The starting design is an antibody Fv set against the large ribosomal subunit protein bL33m from Saccharomycetales.

Target sequence: MVKVKSKNSVIKLLSTAASGYSRYISIKKGAPLVTQVRYDPVVKRHVLFKEAKKRKVAERKPLDFLRTAK

Starting design: VH: EVQLVESGGGLVQPDGSLRLSCAVSGYSLDDIGSHNWIRQAPGKGLEWVASVDFLEFETYNPSVKGRITISRDDSKNTFYLQMNSLRAEDTAVYYCARQLFTERGKMLDVWGQGTLVTVSS VL: DIQLTQSPSSLSASVGDRVTITCRASQSLLDEGINALNWYQQKPGKAPKLLIYAATRLHSGVPSRFSGSGSGTDFTLTISSLQPEDFATYYCQQYLTYRLTFGQGTKVEIK

Modelled complex:
Amino acid sequence: MVKVKSKNSVIKLLSTAASGYSRYISIKKGAPLVTQVRYDPVVKRHVLFKEAKKRKVAERKPLDFLRTAK
Amino acid sequence: EVQLVESGGGLVQPDGSLRLSCAVSGYSLDDIGSHNWIRQAPGKGLEWVASVDFLEFETYNPSVKGRITISRDDSKNTFYLQMNSLRAEDTAVYYCARQLFTERGKMLDVWGQGTLVTVSS
Amino acid sequence: DIQLTQSPSSLSASVGDRVTITCRASQSLLDEGINALNWYQQKPGKAPKLLIYAATRLHSGVPSRFSGSGSGTDFTLTISSLQPEDFATYYCQQYLTYRLTFGQGTKVEIK
């Protein structure tokens, strides 16, 4: 089977409530580490989700330096 | 044709080790989904043992944690169950199964025929 | 872990009977509008076979006499007119978490 080249990759996020609930999301390849606050149906509240596995991310510039003008 | 075939079962002594294989054909282990080992002791129900998903994240039933390892080898399109420190309660038919991920759900849609593991002295 | 309790544990029925099997989850299995519950059939000496996914959806190739219903914590598998080939054990299974769990099974015997 031929693998499709893509600008995106899929990553797994785990609920920090340790419920065993997870989410799969699409990100740009090399994006900074992702966290998000989303509903966890096992614990029935919004919780923080963190990446399930560490991945090699592109060398990251502090984004807040570029956003001081907002 | 999608097919899963287990091998490596047999008779093993208590505290022994055994490695089961599940050869996959008709699709790639990289495809979106997960690959699972499910066991069934004689006269009993189904028990999930371990899984590895397409992102290579491994998960285990707490009842086997520390004794059992799931792994995959993409070059052979095969995934494995390494079982150590085997006990009588590990006697079961071991099935491998694909969990297909779709927009409408996740399901164990393809199963192998099972391989029997018997733990006795 | 999410426990699934099936009822009854076993039953005997005649060909042509309507058979109903229930599955109760220890918590709601509803996930963004989809119930994370499947039904499987297992005949003696054979691997399990998928019947119903997402609580209500019939898997390809499964006879239309099989149907699933329910939502949240209470689910039902129905066989509208039992056939001789339906002698089997039936399992519900949840996937709301990555720790998959199965019900204890319901053995259907045809008399």

Binder residues carry H: for the heavy chain or L: for the light, and target residues have no prefix. Numbering is sequential along each chain. Nothing is measured in a lab: every structure and outcome is a computed prediction.

CDR-H2 lies across the target's strands. H:Asp53 forms a salt bridge with Lys12 and a hydrogen bond to Tyr24, while H:Phe54, H:Leu55 and H:Phe57 together cover Val10, Ile11, Lys12, Tyr24, Ala52 and Lys53. H:Phe101 of CDR-H3 also rests on Tyr24. In CDR-L1, L:Asp31 hydrogen-bonds to Tyr21 and L:Glu32 pairs with Arg23. CDR-L3 meets the loop residues Gly20, Tyr21 and Val42.

The first candidate, H:Ile32Tyr/L:Gln27Met/L:Thr97Val, is a better predicted binder than the start. The CDR-H1 tyrosine reaches Val10, where isoleucine has no steady contact. The CDR-L1 methionine settles against Val42, which glutamine only grazes, and valine sits on Gly20 as threonine does. Extra nonpolar contact may help, but no swap can be credited alone. This becomes the running best.

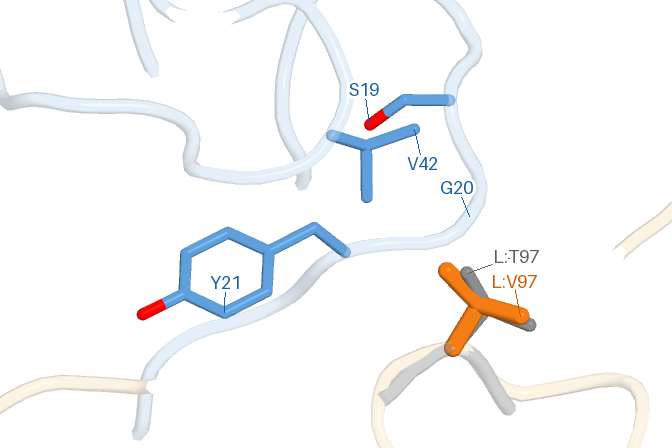
L:Thr97Val near Gly20, Tyr21 and Val42, with the old side chain gray, the new one orange and target residues blue. In every panel, a dashed line is a polar contact in that particular model; the text goes by what most predictions agree on, which may be fewer bonds.

With L:Leu96Met, predicted affinity falls. This CDR-L3 leucine lies against Tyr21 and Val42; methionine keeps Tyr21 but trades Val42 for Pro41. Both are hydrophobic, so the branched shape of leucine probably fits this spot more closely. Leucine stays.

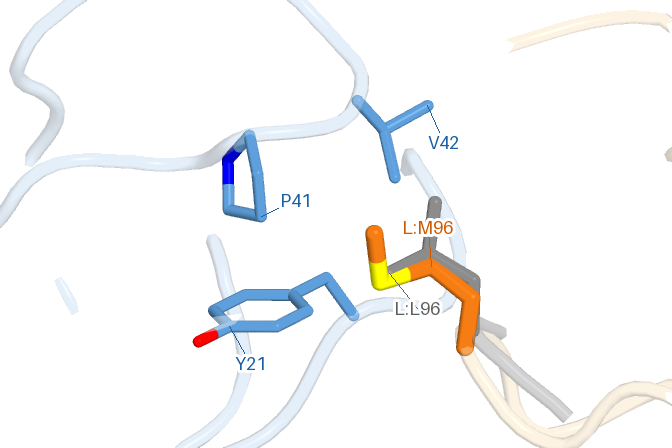
L:Leu96Met beside Tyr21, Pro41 and Val42.

H:Arg104Lys/L:Thr56Ser/L:Tyr98Asp is predicted to bind better. The first two positions, in CDR-H3 and CDR-L2, have no steady target contact before or after. In CDR-L3, aspartate gives up tyrosine's packing on Gly20 but keeps the backbone hydrogen bond to it, adding a salt bridge with Lys12 and a hydrogen bond to Ser22. H:Asp53 also gains packing against Tyr24. A carboxylate facing a lysine and a hydroxyl is the likeliest explanation, though it is not tested alone. All three swaps carry forward.

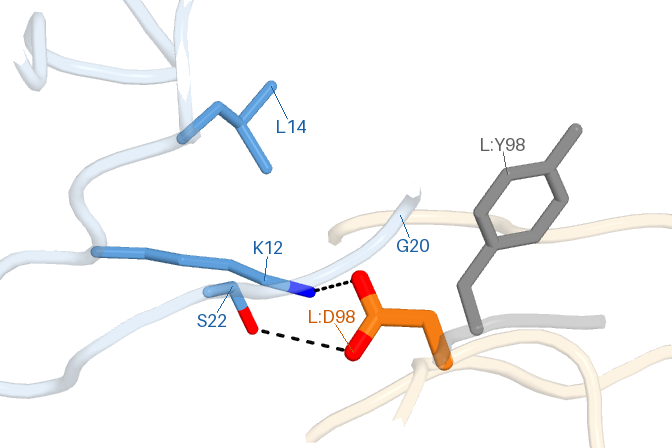
L:Tyr98Asp with Lys12, Gly20 and Ser22.

Predicted affinity falls sharply for H:Phe101Leu/L:Asp31Gly/L:Asp98Gly. Leucine still meets Tyr24 and adds Leu66, but the glycines remove L:Asp31's hold on Tyr21 and L:Asp98's bonds to Lys12 and Ser22. H:Asp53 and H:Leu55 also lose Tyr24. These losses seem to outweigh a new hydrogen bond from L:Glu32 to Tyr21, and the running best stands.

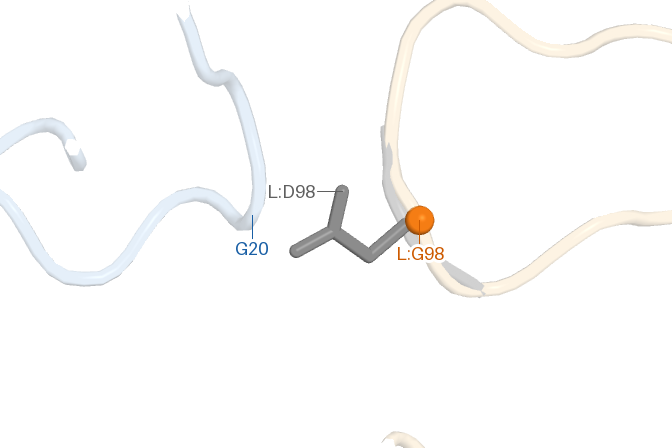
L:Asp98Gly near Gly20, with the old binder laid onto the new pose.

H:Asp31Ser/H:Asp53Ser/H:Phe57Glu is a much poorer predicted binder and is set aside. H:31 makes no steady contact either way. Serine at H:53 loses the Lys12 salt bridge and only brushes Tyr24. Glutamate at H:57 forms its own bridge to Lys12 but gives up phenylalanine's packing on Ala52 and Lys53. Supplying the charge from another position apparently cannot make up for those losses.

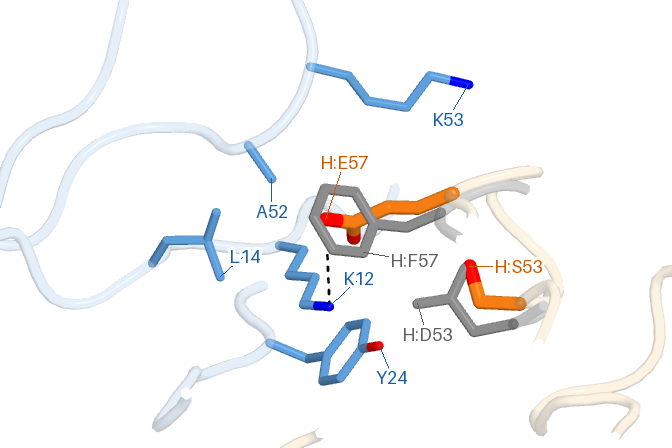
H:Phe57Glu and H:Asp53Ser among Lys12, Tyr24, Ala52 and Lys53.

On its own, H:Asp53Val is predicted to bind far worse. Valine still leans on Tyr24 but can neither hydrogen-bond to it nor pair with Lys12. The pose shifts, and H:Leu55 comes away from Ile11, Lys12 and Tyr24. Aspartate's polar contacts may therefore help seat the whole CDR-H2 loop, and it is retained.

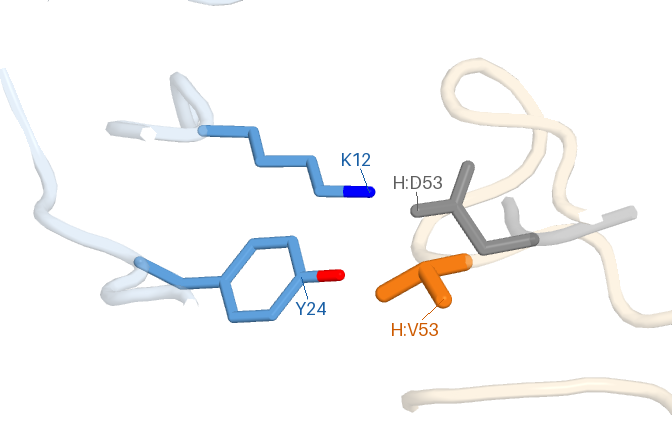
H:Asp53Val beside Lys12 and Tyr24.

L:Leu96His gives a poorer predicted binder. The more polar ring contacts Pro41 in place of both Tyr21 and Val42. As with methionine, Pro41 looks like inadequate compensation for what leucine covers, so the swap is dropped.

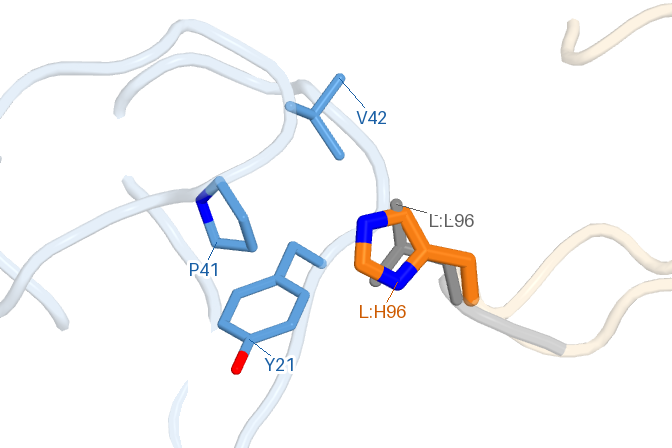
L:Leu96His with Tyr21, Pro41 and Val42.

For H:Leu55Arg/H:Glu56Asp/L:Asp98Asn, predicted affinity falls steeply. Arginine replaces leucine's broad packing across Val10, Ile11, Lys12 and Tyr24 with a hydrogen bond to the Val10 backbone, and the pose moves. Aspartate at H:56 engages Lys53 more fully than glutamate. Neutral asparagine keeps hydrogen bonds to Gly20 and Ser22 but loses the Lys12 salt bridge. Placing a positive charge on a largely nonpolar patch beside a lysine is plausibly part of the cost. None of these is kept.

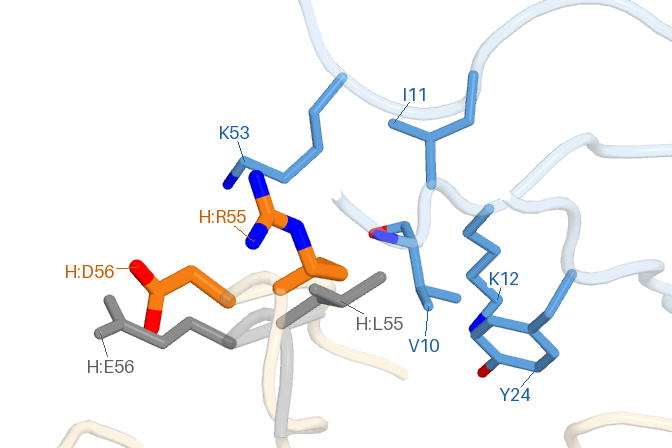
H:Leu55Arg and H:Glu56Asp near Val10, Ile11, Lys12, Tyr24 and Lys53.

The candidate L:Leu30Tyr/L:Asp31Ser/L:Asp98Ser is predicted to bind much worse than the running best. L:30 only skims Pro41 with either side chain. Serine at L:31 preserves the hydrogen bond to Tyr21, though its packing moves to Pro41. Serine at L:98 retains just the backbone bond to Gly20. Losing Lys12 and Ser22 there is the clearest suspect, and the candidate is discarded.

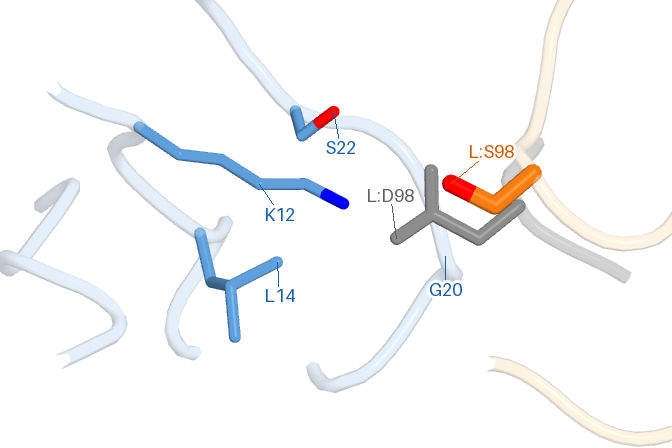
L:Asp98Ser with Lys12, Gly20 and Ser22.

Predicted affinity rises with H:Phe57Ile. The smaller CDR-H2 side chain still lies against Lys12 and Lys53, whose aliphatic stems can accept a hydrophobic partner, but leaves Ala52. The pose shifts and H:Asp53 loses its salt bridge to Lys12, so that bridge is dispensable in this arrangement. The contacts, mostly losses, do not explain the gain. This is the new running best.

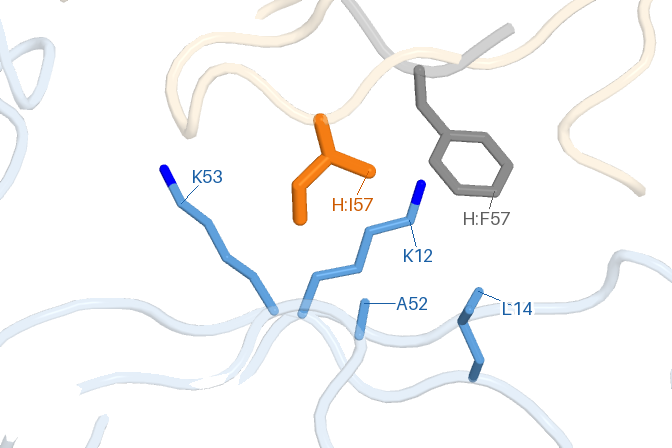
H:Phe57Ile among Lys12, Ala52 and Lys53.

H:Asp30Phe/H:Leu55Val/L:Leu96Ser makes a far poorer predicted binder. H:30 in CDR-H1 finds no steady partner before or after. The shorter valine keeps the backbone bond to Lys53 but none of leucine's packing, while serine loses Val42 and hardly reaches Tyr21. Shrinking both leucines probably costs too much hydrophobic contact, even though the H:Asp53 salt bridge returns. The running best is unchanged.

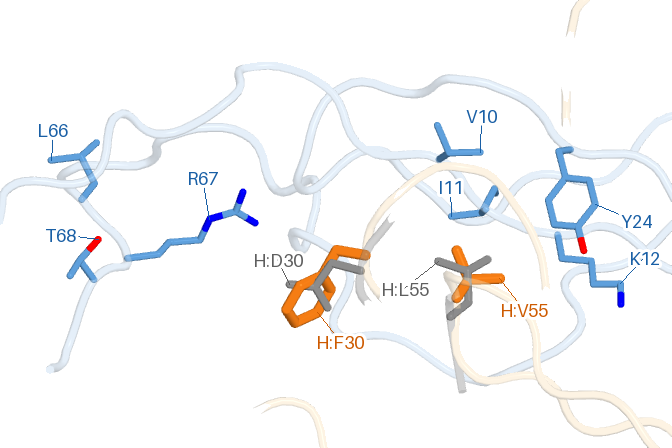
H:Leu55Val and H:Asp30Phe with Val10, Ile11, Lys12, Tyr24 and Leu66.

Predicted affinity holds about level with H:Tyr32Ile/H:Glu56Gly/L:Val97Thr. Isoleucine gives up Val10, glycine removes a glancing contact with Lys53, and threonine sits on Gly20 much as valine does. Two swaps from the first candidate are thus undone at no clear cost, suggesting that neither is essential here. With no gain, the running best stays.

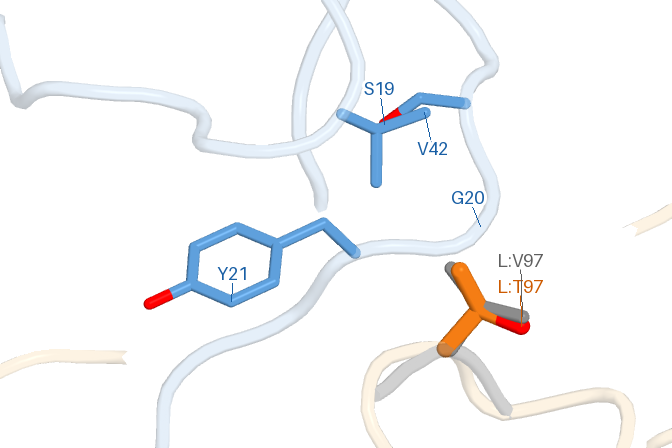
L:Val97Thr near Gly20, Tyr21 and Val42.

H:Tyr32Phe is predicted to bind about as well as the running best. Without the hydroxyl, the ring only brushes Val10, which again suggests that this contact contributes little. Tyrosine remains.

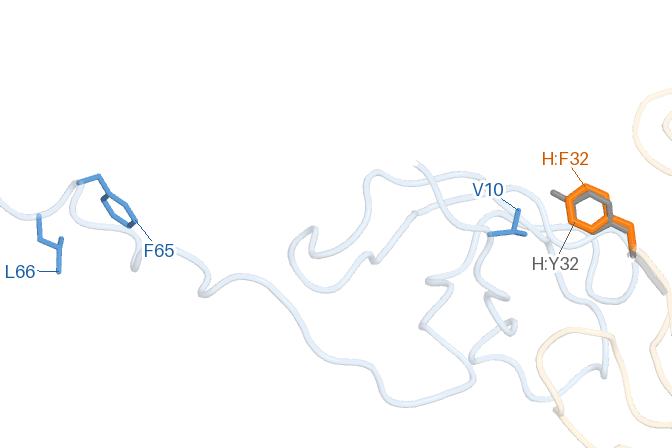
H:Tyr32Phe near Val10, Phe65 and Leu66.

With H:Ile57Asn/H:Thr59Trp/L:Val97Pro, predicted affinity falls a long way. In the running best, these positions lie against Lys12 and Lys53, graze Lys12, and rest on Gly20, respectively. The variant cannot be placed on the target with confidence, so its contacts offer no explanation. Lost hydrophobicity, added bulk or a proline constraining CDR-L3 could each contribute. It is not taken forward.

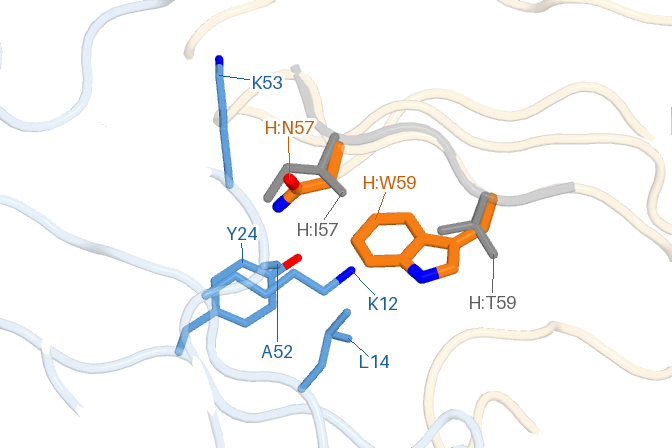
H:Ile57Asn and H:Thr59Trp near Lys12, Tyr24 and Lys53, with the variant laid onto the earlier design's pose.

H:Asp30Tyr/H:Leu55Ile/L:Asp98Trp is a poorer predicted binder and is also left behind. H:30 still has no steady contact. Isoleucine covers the same target residues as leucine but lacks the backbone bond to Lys53. Tryptophan lies against Gly20 and keeps the backbone bond there, while forfeiting Lys12 and Ser22. Aromatic bulk appears to be a weak substitute for the carboxylate, although the isoleucine may share the cost.

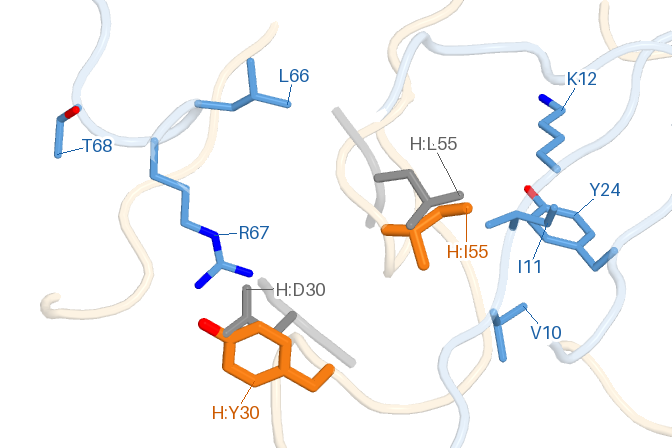
H:Leu55Ile and H:Asp30Tyr with Val10, Ile11, Lys12, Tyr24 and Leu66.

H:Tyr32Ile/H:Leu55Ile/L:Val97Tyr is predicted to bind far worse. Both heavy-chain positions lose Val10, though H:Ile55 keeps leucine's other contacts. Tyrosine at L:97 extends beyond Gly20 to Val42, and neighbouring L:Leu96 exchanges Tyr21 for Pro41. Since H:Tyr32Ile is tolerated elsewhere, the altered shape at H:55 or crowding in CDR-L3 is the more likely cause. The running best holds.

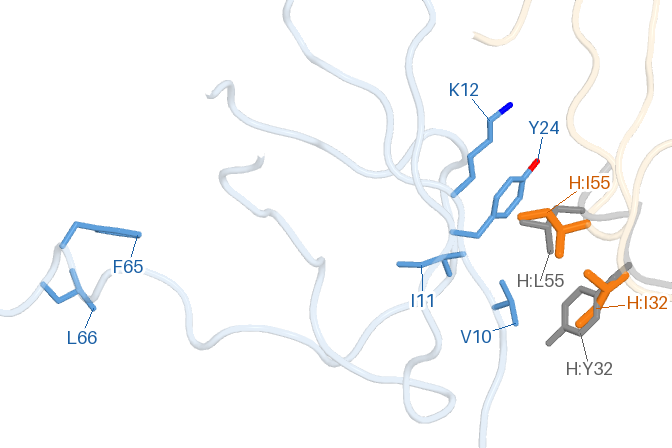
H:Leu55Ile and H:Tyr32Ile near Val10, Ile11, Lys12 and Tyr24.

L:Leu30Met leaves predicted affinity essentially unchanged. Both side chains make only marginal contact with Pro41, as suits a position at the rim of the interface. H:Asp53 loses its packing on Tyr24 without evident penalty. Leucine is kept.

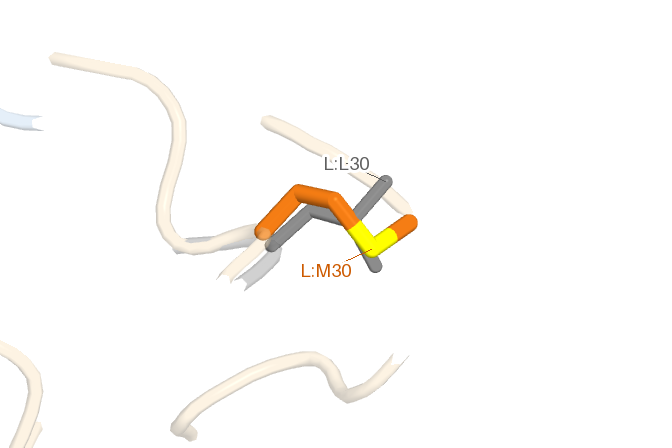
L:Leu30Met, with no target residue close enough to be drawn.

H:Tyr32Ile/L:Met27Gln/L:His59Gln is a comparable predicted binder and is not adopted. The Val10 contact disappears, the Val42 contact fades, and L:59 in CDR-L2 has no steady partner either way. Each swap from the first candidate has now been reversed in some combination without clear loss, so that early gain cannot be pinned on one residue.

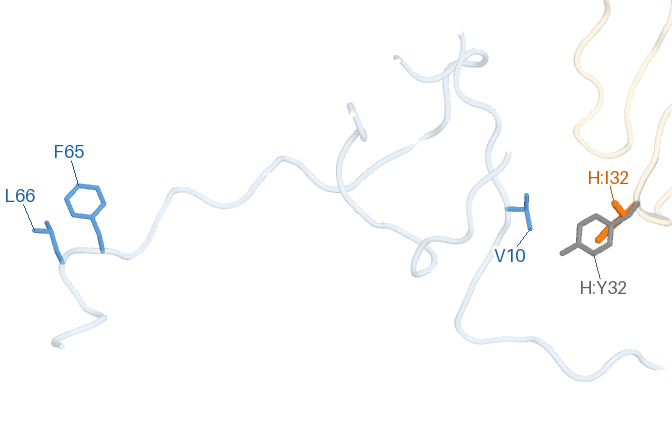
H:Tyr32Ile near Val10, Phe65 and Leu66.

The overall best is the design reached with H:Phe57Ile. It carries H:Ile32Tyr/H:Phe57Ile/H:Arg104Lys/L:Gln27Met/L:Thr56Ser/L:Thr97Val/L:Tyr98Asp, has a confidently modelled interface, and is predicted to bind far better than the start.

Final design: VH: EVQLVESGGGLVQPDGSLRLSCAVSGYSLDDYGSHNWIRQAPGKGLEWVASVDFLEIETYNPSVKGRITISRDDSKNTFYLQMNSLRAEDTAVYYCARQLFTEKGKMLDVWGQGTLVTVSS VL: DIQLTQSPSSLSASVGDRVTITCRASMSLLDEGINALNWYQQKPGKAPKLLIYAASRLHSGVPSRFSGSGSGTDFTLTISSLQPEDFATYYCQQYLVDRLTFGQGTKVEIK

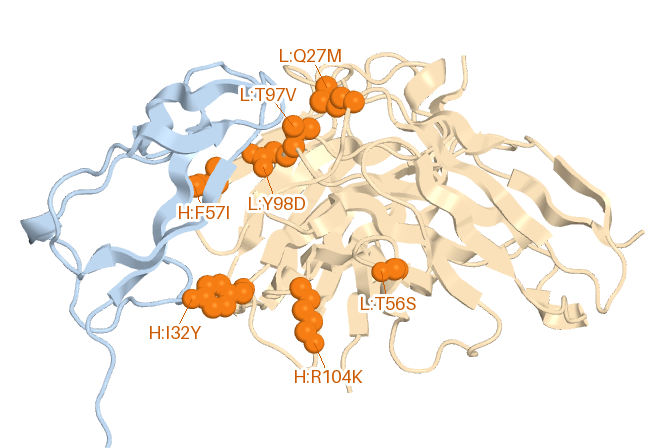
The whole final complex, with the target pale blue, the binder pale orange and side chains that differ from the start as orange spheres.

For this target, the predictions favor well-fitted hydrophobic side chains supported by carefully placed carboxylates. Single swaps give the firmest guidance: aspartate at H:53, hydrogen-bonding to Tyr24; isoleucine over phenylalanine at H:57, against Lys12 and Lys53; and leucine at L:96, bridging Tyr21 and Val42.

They also favor leucine at H:55, across Val10, Ile11, Lys12 and Tyr24, and aspartate at L:98, facing Lys12 and Ser22. Every candidate replacing either is a poorer predicted binder, though always with other swaps present. H:Phe54, H:Phe101, L:Asp31 and L:Glu32 complete the modelled interface around Tyr21, Arg23 and Tyr24, but none is tested alone.

The predictions argue against shortening or charging H:55, removing the carboxylate at H:53 or L:98, and moving L:96 toward Pro41 at the expense of Tyr21 or Val42. Polar residues at H:57 and proline or tyrosine at L:97 are suspect, on evidence from combined swaps only. H:32, H:56, L:27 and L:30 appear to offer the most freedom.